# Shaping a Nanobody Interface on a Myxococcota Protein

The starting design was a nanobody (VHH) that sat against its target, a putative restriction endonuclease domain-containing protein from Myxococcota, mainly through its CDR2 and CDR3 loops.

Target sequence: MRKAAVYAAAGIPEYWIVNLHDDVVEVSRAPQREARAYTETRVARRGERLELVALPGTSAAVDDLLPED

Starting nanobody: QVQLQESGGGLVQAGGSLRLSCAASEHDVIPVIMGWFRQAPGKEREFVAAIVWTGKLKYYADSVKGRFTISRDNAKRTQYLQMSSLKPEDTAVYYCAAATSIAMVVSPAGYDYWGQGTQVTVSS

Structure prediction before any mutation:
Amino acid sequence: MRKAAVYAAAGIPEYWIVNLHDDVVEVSRAPQREARAYTETRVARRGERLELVALPGTSAAVDDLLPED
Amino acid sequence: QVQLQESGGGLVQAGGSLRLSCAASEHDVIPVIMGWFRQAPGKEREFVAAIVWTGKLKYYADSVKGRFTISRDNAKRTQYLQMSSLKPEDTAVYYCAAATSIAMVVSPAGYDYWGQGTQVTVSS
């Protein structure tokens, strides 16, 4: 959205949205500065782990980013 | 727009403790990550600690691990930084930061909302 456009224009390598409505984490990667958009997107669900691109060797369980059921 | 208000700064002797607080005003926006950064004179703003809204993921700069503890009270929309074993090199203006998405956890560029800062001075 507008926030993703600002991050992509600044070259931020990845951007995660915690989507509480769908109970998922939306991951955007591969920023295109001039397009102000990310070209890779995917959905990460409970049970999955995400590795931070900007901090290699560090990961976060999707379950730890979402509220407990 | 989220507004952040820091408190708890001050003057303390080396070896002492302080607890910083940062309250986030309620608005349409709920921060999913909050953090602390600090800036000493002549230096760039550097990462200190961050906590995700669930409280289950915490990150610390190597320089403060074992001495500082970040925590969060979701009911009050407040985060805390417990600072112990303070050293003169911890002297800085401490800024509370928040974001509604997770990007660069340890970089100021990953945060959308900032407090005005609170001075922490550690005397020898």

Residues are numbered sequentially along each chain, without an antibody scheme. CDR2 covered the target's D64 to E68 segment, where binder K56 formed a salt bridge with E68, and V32 of CDR1 rested on target V18. In CDR3, I102 paired backbone to backbone with target W16, M104 lay against target I12 and P13, and T100, S101 and D112 gathered around target K3.

All structures and effects were computed rather than measured, by comparing predicted interfaces. Each round modified the best design so far, called the reference, and its substitutions were carried forward only if they improved on it.

## CDR2 and the surface around target L65

Round 1 made V52->S, replacing a valine that lay against target L65. Predicted affinity decreased. No reliable binding pose emerged, but a small polar serine probably covered the leucine poorly.

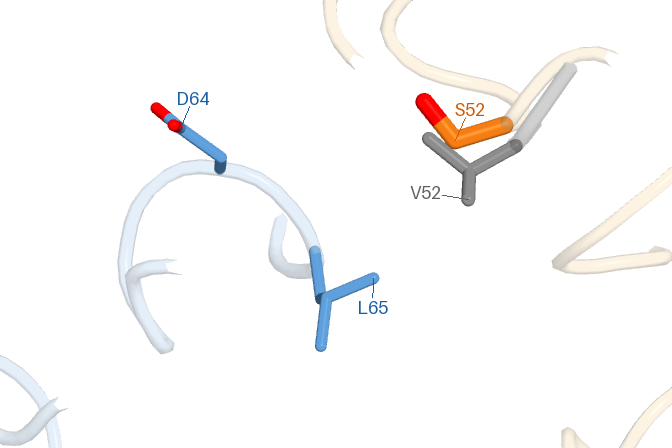
Binder V52->S is shown beside target D64 and L65, with the old side chain gray, the new one orange and target residues blue. Each close-up shows one of several predicted models, with close polar atoms joined by dashes; some don't hold up in repeat predictions, and the text doesn't count them.

Round 2 combined W53->L/V105->A. The tryptophan had touched target L20 and P67 and hydrogen-bonded to the L65 backbone, while the valine grazed target L52. Predicted affinity was essentially unchanged. Leucine kept both nonpolar contacts without the hydrogen bond, and alanine made no steady contact, suggesting that the large ring and its bond were dispensable.

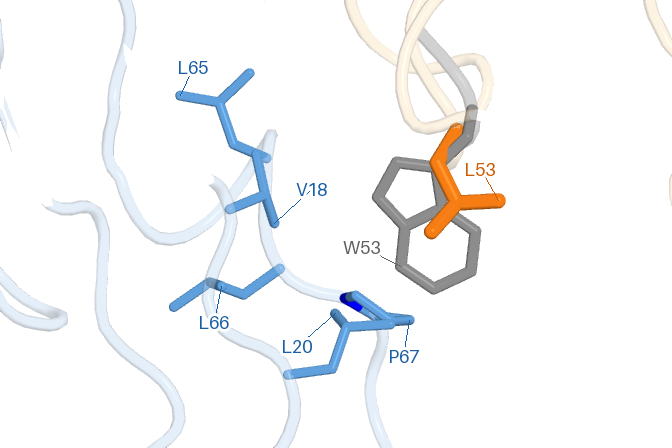
Binder W53->L is shown with target L20, L65 and P67.

Round 3 tried W53->I/T54->I/A109->M. Besides that tryptophan, it replaced a threonine that hydrogen-bonded to the target's D64 backbone and touched D64 through L66, and an alanine that brushed target Y7 and I12. The variant was predicted to bind more weakly and could not be placed with confidence. Loss of the threonine hydroxyl was one plausible cause, though it was not tested alone.

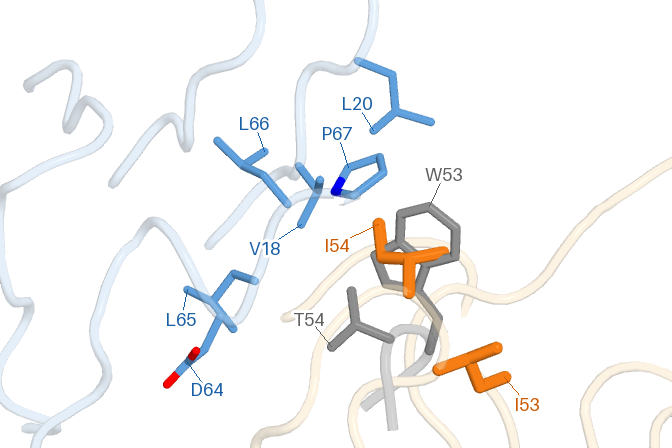
Binder W53->I/T54->I is shown with target L20 and D64 through P67.

## CDR3 and the flanks of CDR2

Round 4 introduced A103->I/D112->Y. The alanine had rested on target Y7, and the aspartate had formed a salt bridge with target K3 and a hydrogen bond with Y7. Predicted affinity decreased, and the pose became uncertain. Tyrosine could not supply the negative charge, and isoleucine may have crowded the target's ring.

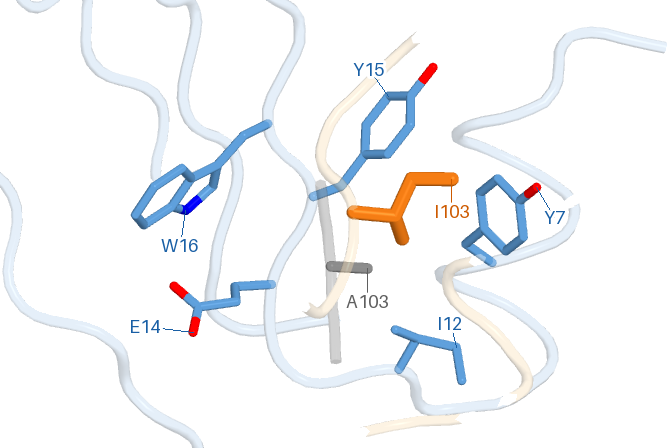
Binder A103->I is shown with target Y7, I12 and Y15.

Round 5 made L57->P/I102->H/V105->P. The leucine had contacted target A60, D64 and L65, the isoleucine had lain against its backbone partner, target W16, and the valine had skimmed target L52. This design was predicted to bind far more weakly, with no dependable pose. Prolines may have distorted the loops, or histidine may have suited the nonpolar site poorly.

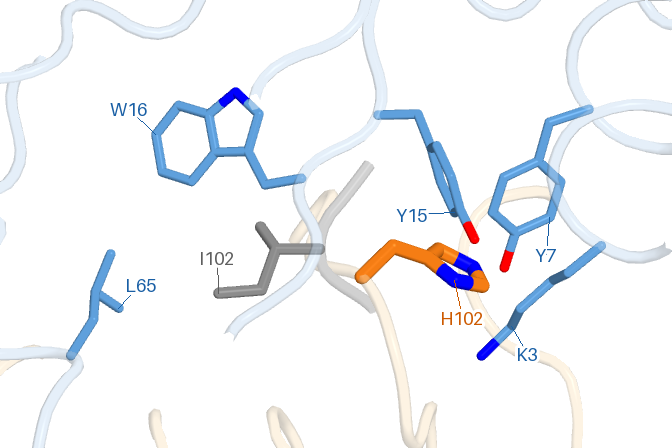
Binder I102->H, laid onto the earlier design's pose, is shown near target Y15, W16 and L65.

Round 6 changed the same leucine and isoleucine through L57->M/I102->V. Predicted affinity decreased sharply. Without a trustworthy pose, contacts could not explain the loss. Both replacements were hydrophobic, so side-chain shape probably mattered at one or both sites.

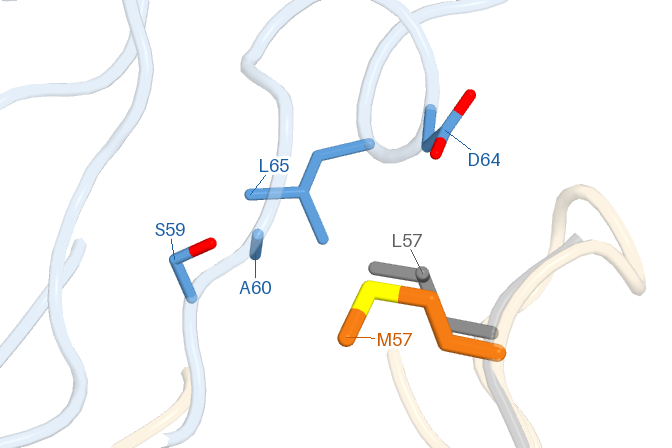
Binder L57->M is shown with target A60, D64 and L65.

Round 7 tested Y59->K/V105->T/D112->S. The tyrosine had lightly touched target L52, T58 and A60, the valine had grazed L52, and the aspartate had held target K3 and Y7. A large decrease in predicted affinity followed, and no clear pose formed. As in round 4, removing the acidic partner of target K3 may have contributed, but the other substitutions could share the blame.

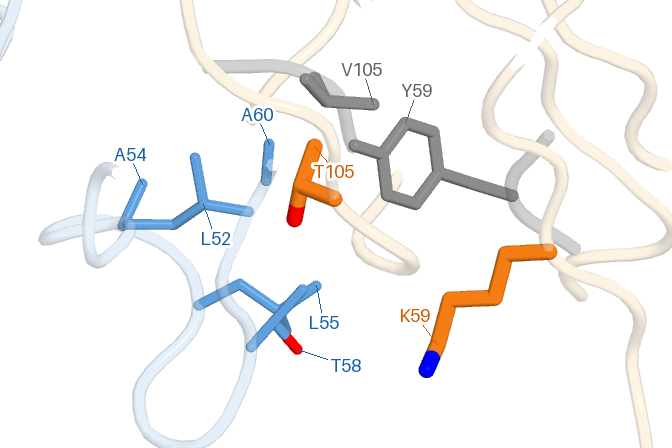
Binder Y59->K/V105->T is shown with target L52, L55, T58 and A60.

Round 8 returned to the valine over target L65 with V52->T. The variant was predicted to bind more weakly, its placement was uncertain, and the starting design remained the reference. Threonine nearly matches valine in shape but exchanges a methyl group for a hydroxyl. Together with round 1, this suggested that the site needed a nonpolar side chain.

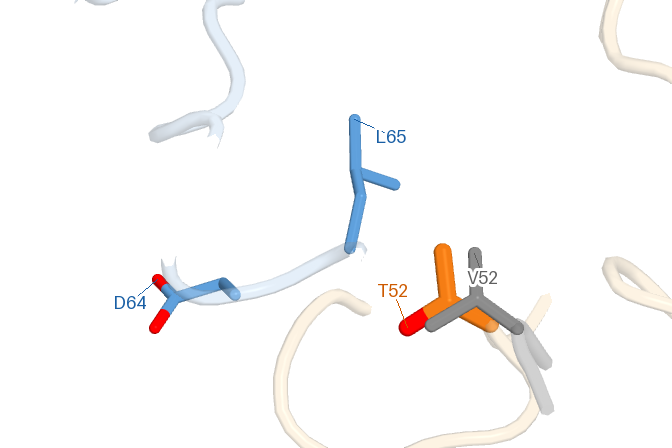
Binder V52->T is shown beside target D64 and L65.

## The surfaces around target Y7 and L55

Round 9 paired S101->A/A109->R. The serine had hydrogen-bonded to target K3 and touched Y15, whereas the alanine scarcely reached target Y7 and I12. Predicted affinity increased, and this design became the reference.

Binder A101 kept the contact with target Y15 but gave up the hydrogen bond. Binder R109 lay against target I12 and hydrogen-bonded to the A10 backbone, despite the like charge of target R33 nearby. Arginine's reach may have extended the interface, although neither substitution was tested separately.

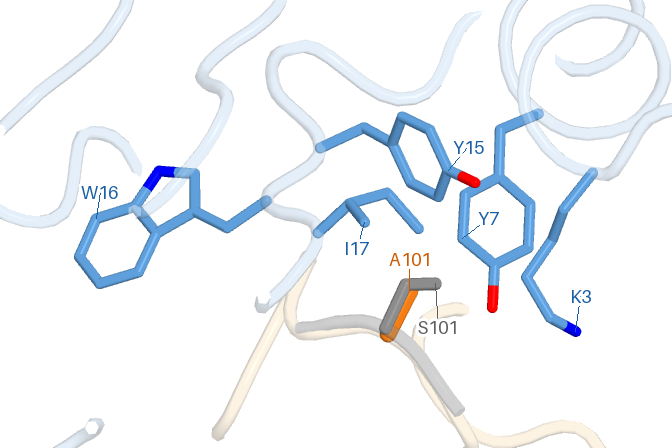
Binder S101->A is shown with target K3, Y7 and Y15.

Round 10 made Y59->N, at a tyrosine that now rested on target T58. Predicted affinity decreased. Asparagine only brushed target L55, probably because it was too short and polar to replace the ring's packing.

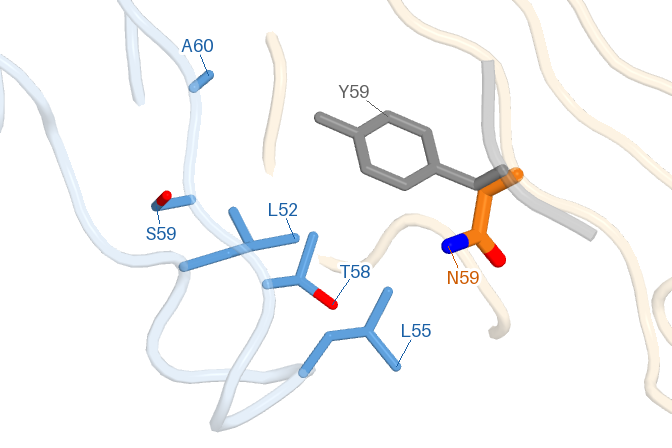
Binder Y59->N is shown with target L55, T58 and A60.

Round 11 added hydroxyl groups through A99->S/A103->S/V106->T. Binder A99 had grazed target Y7, A103 had rested against it, and V106 had contacted target L55. The design was predicted to bind much more tightly, and all three substitutions were kept.

Binder S99 formed a hydrogen bond to target Y7, while S103 and T106 preserved the earlier packing. Elsewhere, binder Y59 lost its contact with target T58. Small polar groups may have complemented the target tyrosine without crowding it, but the gain could be assigned only to the set.

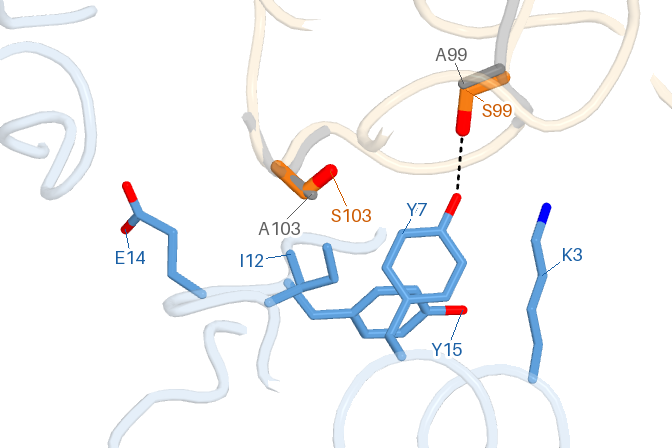
Binder A99->S/A103->S is shown with target K3, Y7 and Y15.

Round 12 tried V32->E/I102->N/R109->Y. The valine had covered target V18, the isoleucine now touched target L65 as well as W16, and the arginine had engaged target A10 and I12. Predicted affinity decreased greatly, leaving no credible pose. Placing charged or polar groups on two hydrophobic patches was probably costly, and losing the arginine's hydrogen bond may have added to the penalty.

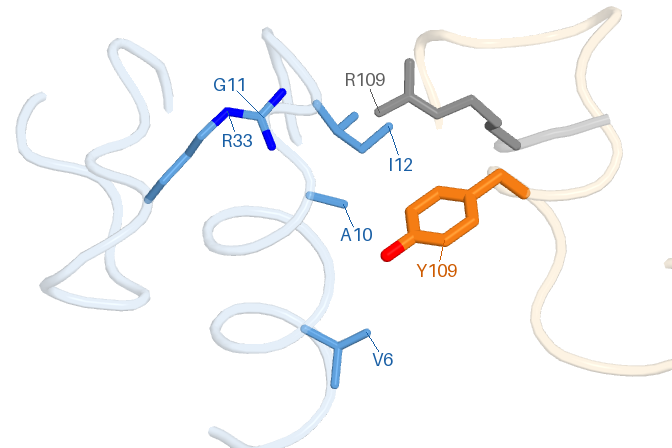
Binder R109->Y is shown with target A10, I12 and R33.

## CDR2 along target T58 to P67

Round 13 made L57->F, replacing the leucine against target A60, D64 and L65. The variant was predicted to bind more tightly and became the reference.

Phenylalanine lay on target T58 and A60, and neighboring binder Y59 gained contacts with target L55 and T58, although binder M104 lost one with target A54. This lone substitution accounted for the gain, perhaps because the two aromatic rings covered the patch better together.

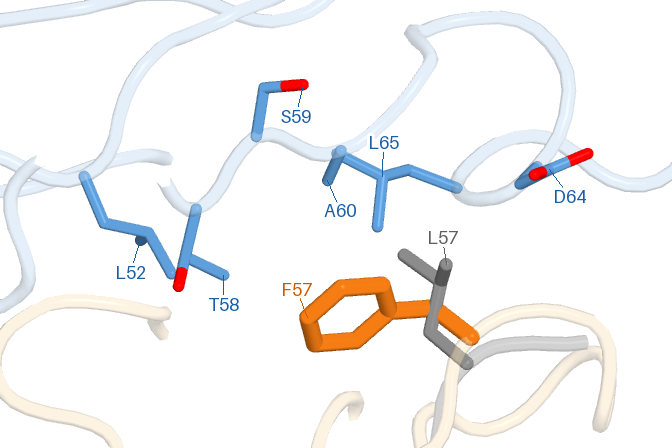
Binder L57->F is shown with target T58, A60, D64 and L65.

Round 14 applied F57->L/Y59->K to those rings over target L55, T58 and A60. Predicted affinity decreased steeply. Leucine recovered its former contacts, but lysine hardly reached target L55. Binder S99 regained a hydrogen bond to target Y7, absent in the reference, and S103 picked up target Y15, without offsetting the loss. Since restoring leucine merely undid round 13, the size of the decrease suggested that lysine was also unfavorable.

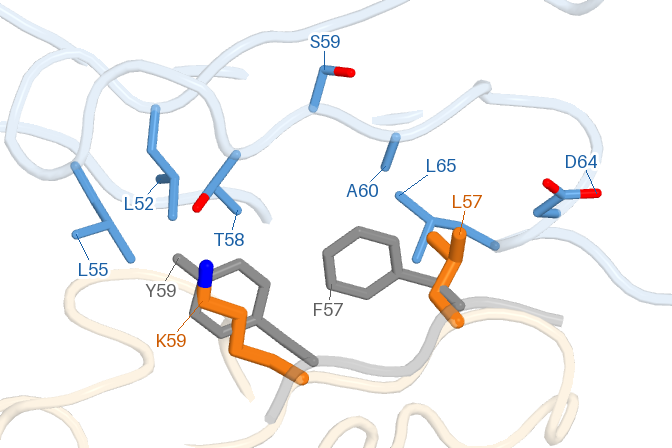
Binder F57->L/Y59->K is shown with target L55, T58, A60 and L65.

Round 15 tested W53->L alone, at the tryptophan that touched target L20 and P67 and bonded to the L65 backbone. Predicted affinity held about level, so tryptophan stayed. Leucine retained only target P67, which binder T54 now also touched, while binder I102 lost target L65. As in round 2, a smaller hydrophobic side chain appeared sufficient.

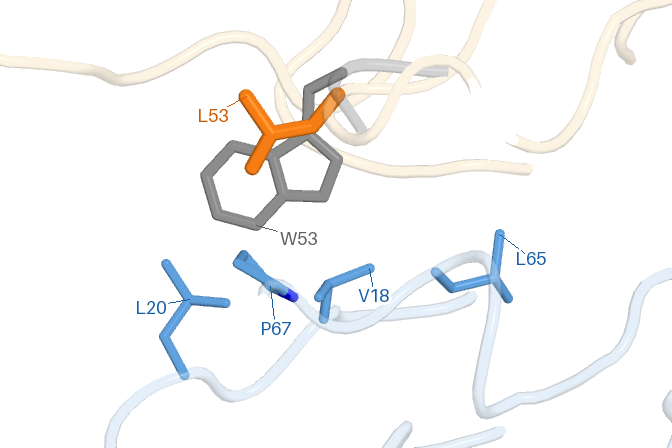
Binder W53->L is shown with target V18, L20, L65 and P67.

Round 16 combined T54->S/F57->N/I102->V. The threonine had engaged target D64 and L65, the phenylalanine T58 and A60, and the isoleucine W16 and L65. The design was predicted to bind far more weakly and could not be positioned reliably. Each substitution removed nonpolar surface, which probably loosened the packing. I102->V had also accompanied the large loss in round 6, but was never isolated.

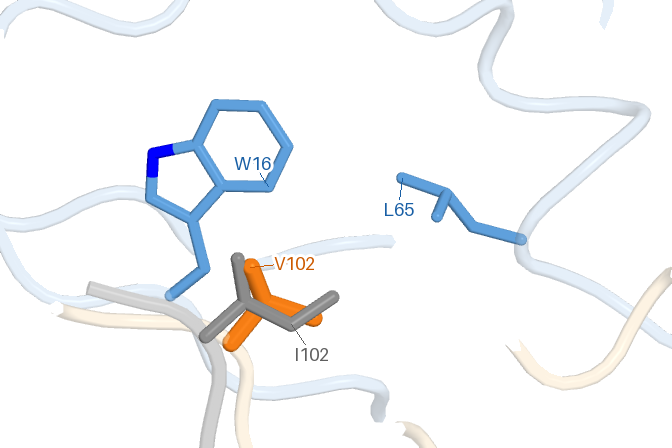
Binder I102->V is shown with target W16 and L65.

## The interface as a whole

The best design came from round 13. It carried L57->F/A99->S/S101->A/A103->S/V106->T/A109->R and was predicted to bind much more tightly than the start, with a confidently modelled interface.

Final nanobody: QVQLQESGGGLVQAGGSLRLSCAASEHDVIPVIMGWFRQAPGKEREFVAAIVWTGKFKYYADSVKGRFTISRDNAKRTQYLQMSSLKPEDTAVYYCAASTAISMVTSPRGYDYWGQGTQVTVSS

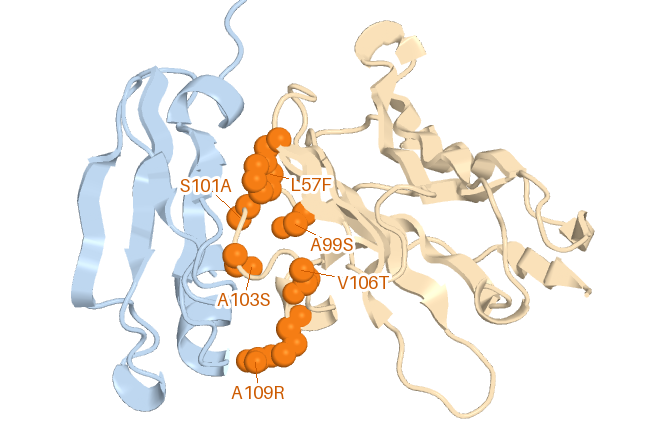
The final complex is shown with the target pale blue, the binder pale orange and side chains that differ from the start as orange spheres.

In the binder's CDR2, the predictions favored nonpolar valine at 52 against target L65, and aromatic rings at 57 and 59 over target L55, T58 and A60. Position 53 accepted tryptophan or leucine. Evidence elsewhere came from combined substitutions and was less certain, but supported keeping binder T54 bonded to the target's D64 backbone and binder V32 on target V18.

In CDR3, the predictions favored isoleucine at 102 against target W16, aspartate at 112 for target K3 and Y7, small residues at 99, 101 and 103, threonine at 106, and arginine at 109 reaching the target's A10 backbone. They argued against polar replacements at binder 52 and replacing the ring at 59 with asparagine or lysine. More tentatively, they disfavored prolines at 57 and 105, bulk at 103, any tested replacement of I102, and removal of the charge at 112.